Target, a bacterial DUF3795 domain-containing protein: MEILSRCGFRCDLCPAYNPNIKSFDDKKEVSEKWQKYFGFYLAPEKVGCDGCINNEAPLDTECRVRPCVNEKKLENCAYCEDFGCDKLKSRMNAFEEVISKFADIPERDYRIFLIPFNSKKHLMEIREHP

Starting design, a 93-residue minibinder: GGSKEGSLKAIDKKRLKKAVEKKYGIKLSDKEFDKAFKEMKRLAKENGYEVIEVNPDIMMILRRDLKRLLKKAEKKKSPDNLVVKMIKAVLAQ

Here is the predicted structure of the unmutated complex.
């Protein structure tokens, strides 16, 4: 089942999404790959997220998008007239910055650790098929 | 560690321009390079290779597909020498 966060992350594909975690080794890999690609360290024992929707304690406590989308009573940023604002751009730019930084990306790493966070693509698919 | 052939080459236009200029000892205008970069993308798509377009300046393609594209580009009747140089520069990384 496709689960799209307010900023366009695919929670159903996210390696830190609790239903997607099979073992502690999975948590260790998330910790390692997030530091490698996003420069964000999260200890393996802290890895685990119940997603953006209907969750009082989301993993990203610094998110500026979720409060904005909730205040506007939108499902996600694809439905916002101010699409591409600076809050959303910081999410979309993070993916592009990772891709521009690494000359070689293992196909598995792209599929598991990068595709879930291609918010621009996920949101634009919605905007093109309202 | 996986095989380099099982990886995606992430190609940034600006970084590639610098790499080509350094590798071949040449100076290229932005307009010349932009045209060649777009042609490389077009040729990859024409040959049925998956091109992941992150934005207008960044693409990804499997390393093995890029190697196949190089062979095809080198064998054309009127080879685009800049496109060939670009592909070689990416593969040398």

The site centres on a short target strand, D104 to P106, and its flanking helices. The binder's first strand pairs with this stretch through backbone hydrogen bonds, while its second and third strands cover target F95, I99 and Y110. Residues numbered above 93 belong to the target, and the rest to the binder. All structures and outcomes here are computed, not measured. Each trial alters the parent, the best design so far.

## Trial 1: positions 54 and 64

The substitutions are V to L at position 54 and R to Q at position 64. In the second strand, V54 rests on target F95, E96 and I99, while helical R64 grazes E107. Set against the parent, the variant is a weaker predicted binder. L54 loses E96, and Q64 makes no lasting contact. Extra bulk or the lost charge could be responsible.

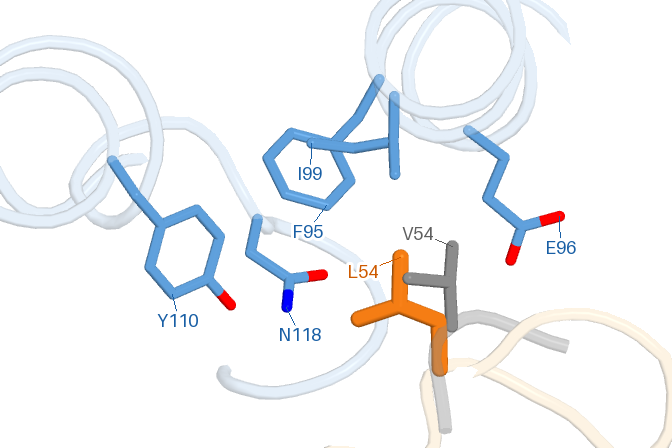
V to L at position 54 near target F95, E96 and I99, with the old side chain gray, the new one orange and target residues blue. In every panel, a dashed line is a polar contact in that particular model; the text counts only contacts that most of the models share.

## Trial 2: positions 10 and 52

This trial makes A to K at position 10 and I to P at position 52. First-strand A10 touches target I99 and pairs with the A103 backbone, and second-strand I52 leans on Y110. The modelled interaction loses a great deal of strength, and the binder cannot be placed reliably. Lysine may suit the nonpolar surroundings poorly, and proline may disrupt the strand.

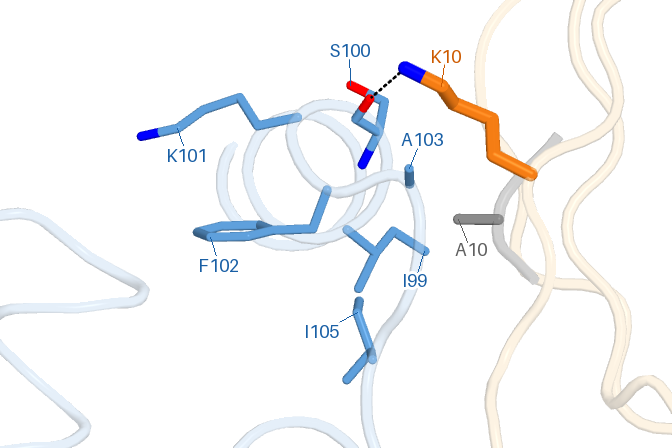
A to K at position 10, with target I99, F102, A103 and I105.

## Trial 3: position 62

L to Y at position 62 replaces a third-strand residue that only brushes target E107. Carrying it, the design is predicted to bind much like the parent. Y62 lies against E107 and hydrogen bonds to it, while binder I58 loses S100. The new bond may merely replace one to water.

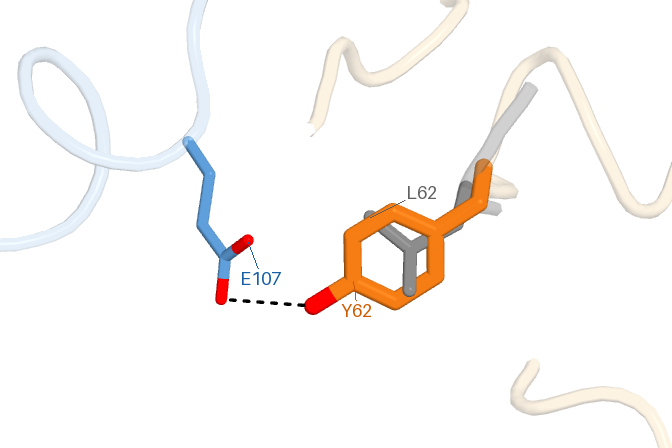
L to Y at position 62, beside target E107.

## Trial 4: positions 8 and 10

L to E at position 8 comes with A to G at position 10. L8 pairs with the target I105 backbone and touches Y110, and A10 meets I99 and A103. Modelled with the target, the variant appears to be a far weaker binder, with no dependable placement. Both substitutions remove nonpolar surface from the pairing strand, and glycine may also loosen it.

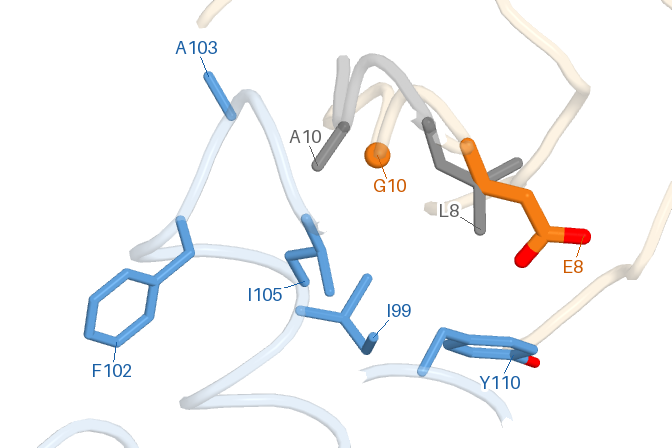
L to E at position 8 and A to G at position 10, with target I99, A103, I105 and Y110.

## Trial 5: position 9

K to R at position 9 changes a first-strand residue that forms a salt bridge with target D104. The substitution leaves the predicted interaction about where it was. R9 keeps the bridge and touches A103, so either positive side chain seems to serve.

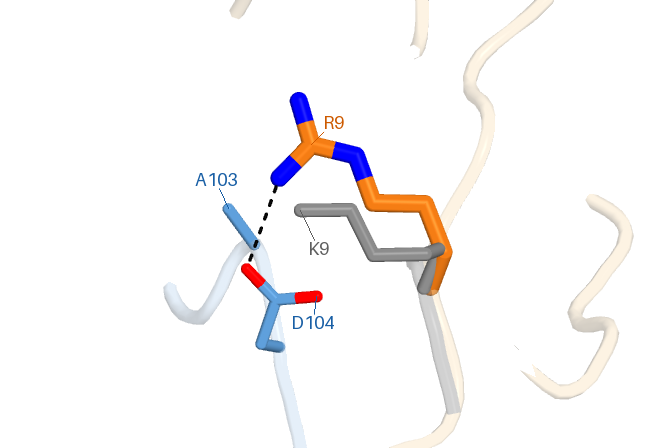
K to R at position 9, with target A103 and D104.

## Trial 6: position 62

L to N at position 62 again replaces the leucine at the edge of target E107. The variant is computed to be roughly the parent's equal as a binder. N62 hydrogen bonds to E107, binder L8 also reaches E107, and I58 loses S100. As with tyrosine, a neutral hydrogen bond here seems to add little.

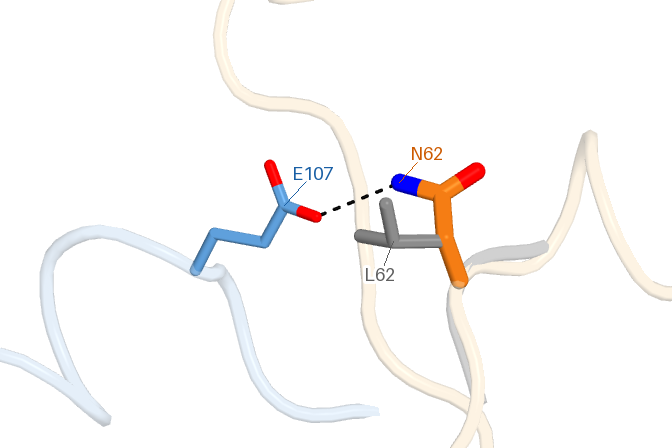
L to N at position 62, beside target E107.

## Trial 7: positions 10 and 55

The substitutions are A to I at position 10 and N to L at position 55. A10 touches target I99 and A103, and second-strand N55 hydrogen bonds to E96. The predicted interaction gains strength, and this variant becomes the parent.

I10 keeps the backbone pairing and extends to F102, D104 and I105, while L55 rests on E96 without the hydrogen bond. Binder E50 gains a salt bridge to R111, though a few contacts elsewhere lapse. Isoleucine plausibly fills nonpolar space that alanine leaves empty, but the two substitutions are not tested apart.

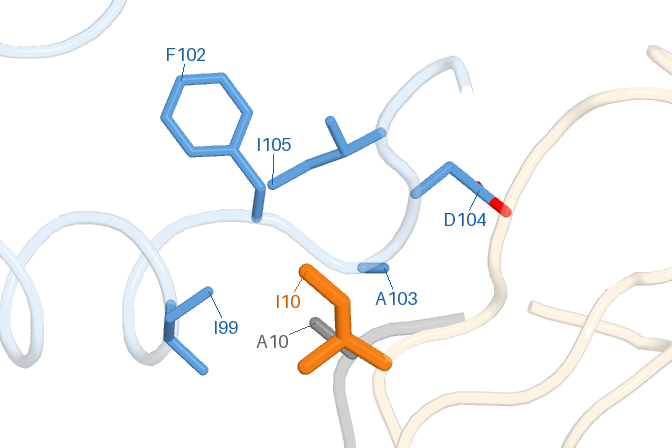
A to I at position 10, among target I99, F102, A103, D104 and I105.

## Trial 8: position 10

I to K at position 10 replaces the side chain lodged among target I99, F102 and I105. With it, the design is expected to bind far more weakly than the parent, and no reliable complex emerges. The likely cause is a charge in a largely nonpolar recess.

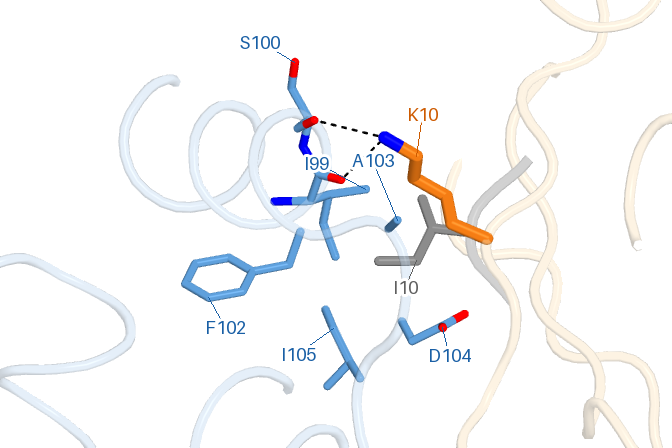
I to K at position 10, with target I99, F102, A103 and I105.

## Trial 9: positions 40 and 60

This trial makes M to F at both positions 40 and 60. Helical M40 has no persistent target contact, and third-strand M60 touches Y110. In the modelled complex, the variant seems no different in binding strength. F40 stays off the interface, F60 adds I99, and new hydrogen bonds form elsewhere to target I99, N118 and K121. These contacts do not explain the unchanged result.

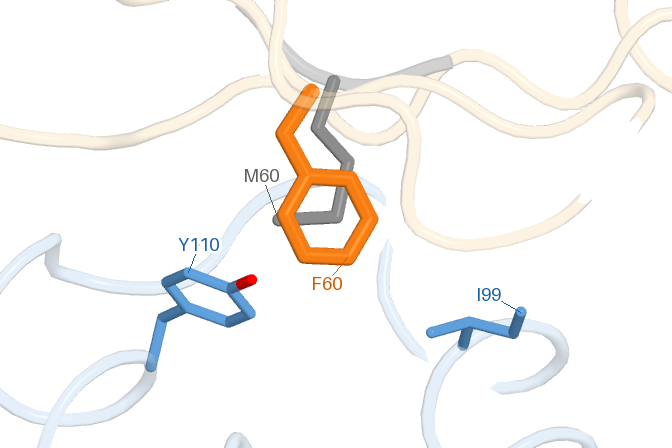
M to F at position 60, with target I99 and Y110.

## Trial 10: positions 9 and 54

K to N at position 9 accompanies V to L at position 54. K9 forms the salt bridge to target D104, and V54 sits against F95. Together they weaken the predicted interaction. N9 only skims A103 and D104, while L54 spreads onto I99 and Y110. Losing the bridge is a plausible cost, although leucine may contribute.

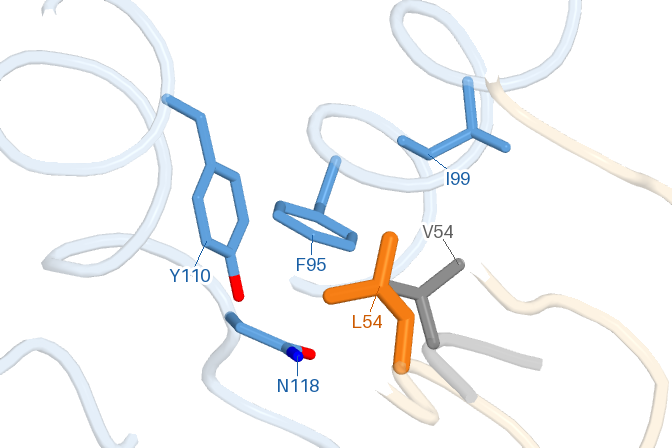
V to L at position 54, with target F95, I99 and Y110.

## Trial 11: positions 7 and 55

The substitutions are S to G at position 7 and L to M at position 55. First-strand S7 lightly touches target I105, P106 and E107, and L55 lies on E96. Compared with the parent, the variant is a much weaker predicted binder, and its position on the target is uncertain. Glycine may destabilize the pairing strand, but methionine cannot be ruled out.

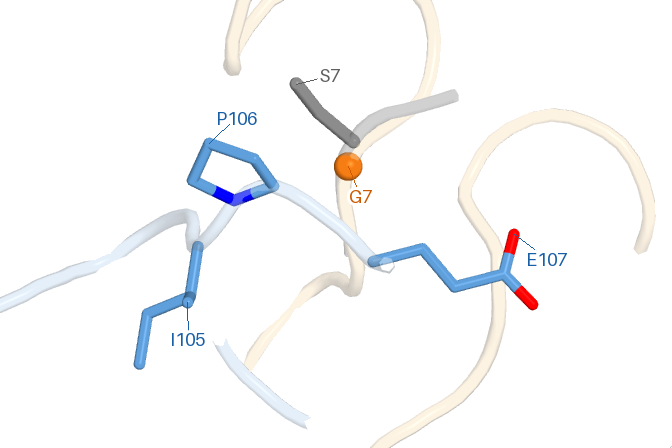
S to G at position 7, with target I105, P106 and E107.

## Trial 12: positions 7 and 8

S to N at position 7 comes with L to V at position 8. S7 skims the target strand, while L8 pairs with I105 and touches E107 and Y110. The computed interaction loses strength against the parent. N7 meets D104 and I105, V8 keeps leucine's partners, and binder R64 gains a salt bridge to E107. The contacts do not explain the loss, though asparagine generally suits strands poorly and valine offers less surface.

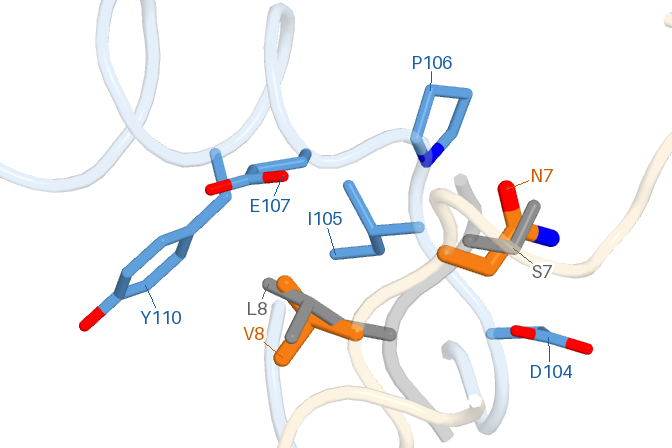
S to N at position 7 and L to V at position 8, with target D104, I105, E107 and Y110.

## Trial 13: positions 50 and 54

This trial makes E to D at position 50 and V to L at position 54. Loop residue E50 forms a salt bridge with target R111 near the like-charged E107, and V54 touches F95. Carrying both, the design is predicted to bind far more weakly, with no trustworthy placement. Aspartate may be too short to reach R111. Leucine at 54 has now featured in three setbacks, though never alone.

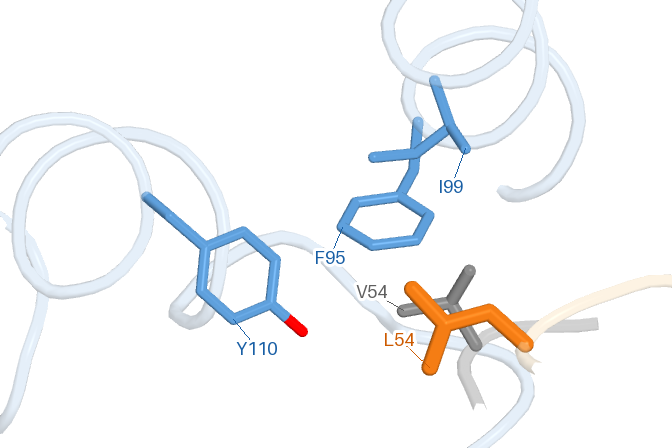
V to L at position 54, laid onto the parent's pose, with target F95, I99 and Y110.

## Trial 14: position 7

S to T at position 7 replaces the serine in light contact with target I105 to E107. Modelled with the target, the variant appears to be a stronger binder, and it becomes the parent. T7 settles against D104. Threonine's branched side chain favors strands, so it may also steady the backbone pairing.

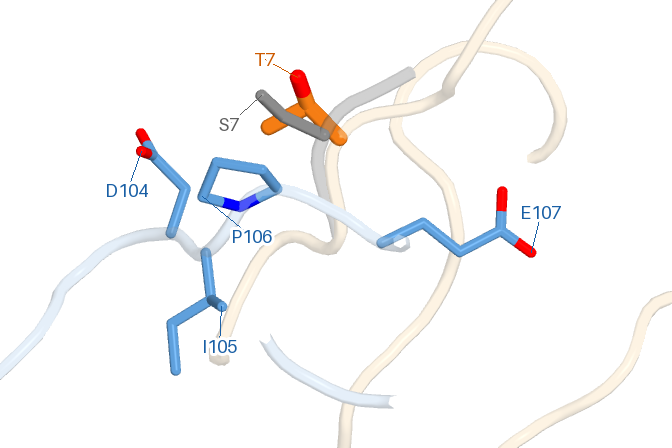
S to T at position 7, along target D104 to E107.

## Trial 15: positions 8 and 62

The substitutions are L to Y at position 8 and L to R at position 62. Both leucines touch target E107, and L8 also meets Y110 and pairs with I105. The two together strengthen the predicted interaction, and both are carried forward.

Y8 keeps those contacts and adds side-chain contact with I105. R62 forms a salt bridge with E107, as does binder R64. A charge may achieve what neutral hydrogen bonds did not, or the aromatic ring may supply the gain.

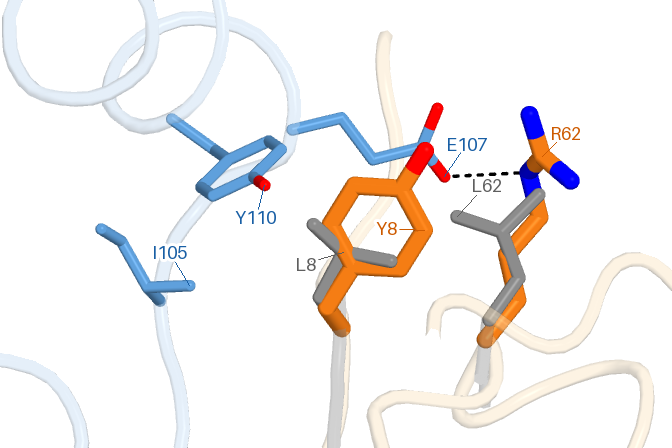
L to Y at position 8 and L to R at position 62, with target I105, E107 and Y110.

## Trial 16: positions 5 and 10

E to Q at position 5 accompanies I to A at position 10. Loop residue E5 lies against target R108 and hydrogen bonds to its backbone, and I10 fills the space by I99, F102 and I105. The variant is a weaker predicted binder than the parent. Q5 has no stable contact, and A10 retreats to I99 and A103. Either loss could account for the decline.

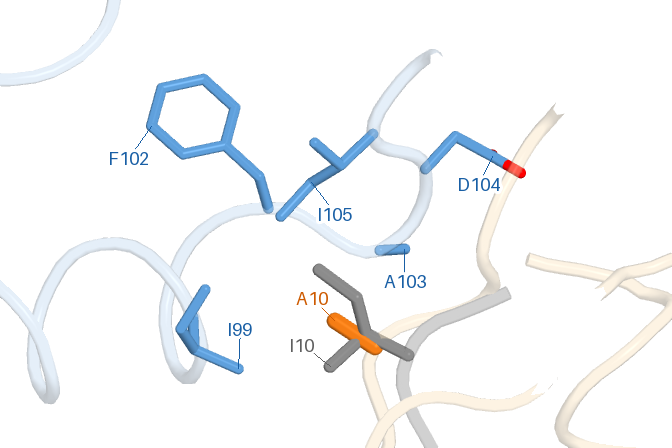
I to A at position 10, with target I99, F102, A103 and I105.

## Trial 17: position 10

I to K at position 10 is tried on the current parent, where I10 still contacts target I99 and F102 through I105. The modelled interaction loses much of its strength. This time the complex can be placed: K10 keeps the A103 pairing and hydrogen bonds to the S100 backbone, but gives up F102, D104 and I105. Binder R15 loses its own bond to S100. A polar contact apparently cannot replace the nonpolar fit.

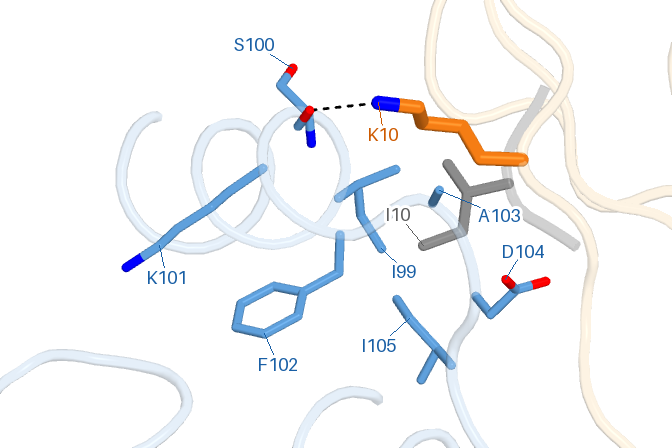
I to K at position 10, with target I99, S100, F102, A103 and I105.

## Trial 18: position 93

Q to M at position 93 changes the binder's C-terminal residue, which just grazes target A103. The design is expected to bind about as well as the parent. M93 is equally peripheral, which probably explains why its chemistry matters little.

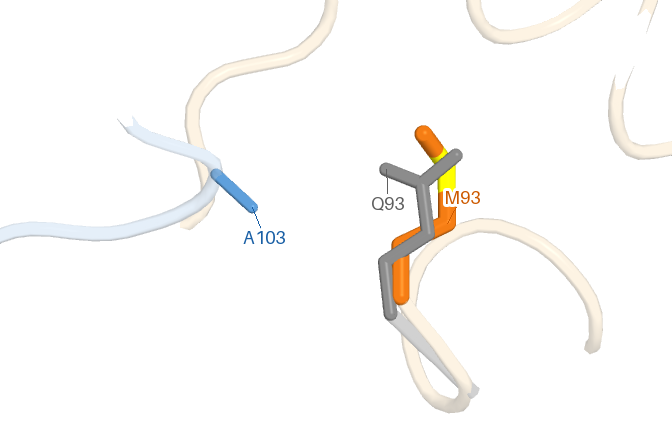
Q to M at position 93, near target A103.

## The final design

The best design comes from trial 15 and carries T7, Y8, I10, L55 and R62. It has a confidently modelled interface and is predicted to bind far better than the starting design.

Final sequence: GGSKEGTYKIIDKKRLKKAVEKKYGIKLSDKEFDKAFKEMKRLAKENGYEVIEVLPDIMMIRRRDLKRLLKKAEKKKSPDNLVVKMIKAVLAQ

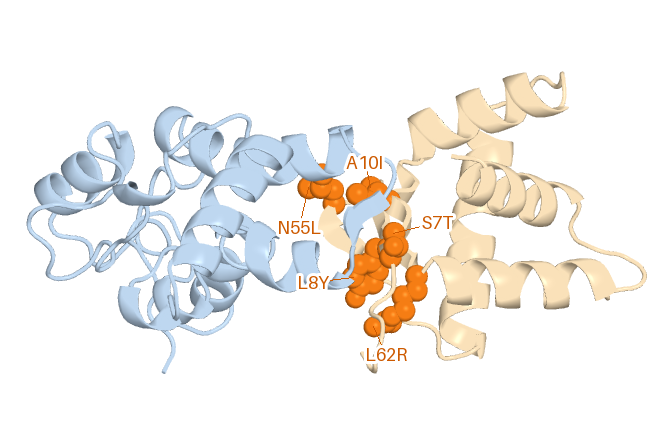
The final complex, with the target pale blue, the binder pale orange and side chains that differ from the start as orange spheres.

## What this target wants

The predictions favor a binder strand that pairs its backbone with target A103, I105 and E107. Along it, they favor threonine at position 7, a positive residue at 9 facing D104, and isoleucine at 10 among I99, F102 and I105. Tyrosine at 8 and arginine at 62 are favored as a pair, covering I105 and Y110 and matching the charge of E107. Nonpolar residues at 52, 54, 55, 58 and 60 cover the helical surface around F95, I99 and Y110.

The clearest thing to avoid is lysine at 10. Glycine or proline in the interface strands, glutamate at 8, leucine at 54 and losing the charge at 9 are also suspect, though each is tested only alongside another substitution. Neutral hydrogen bonds from position 62 bring no clear predicted gain.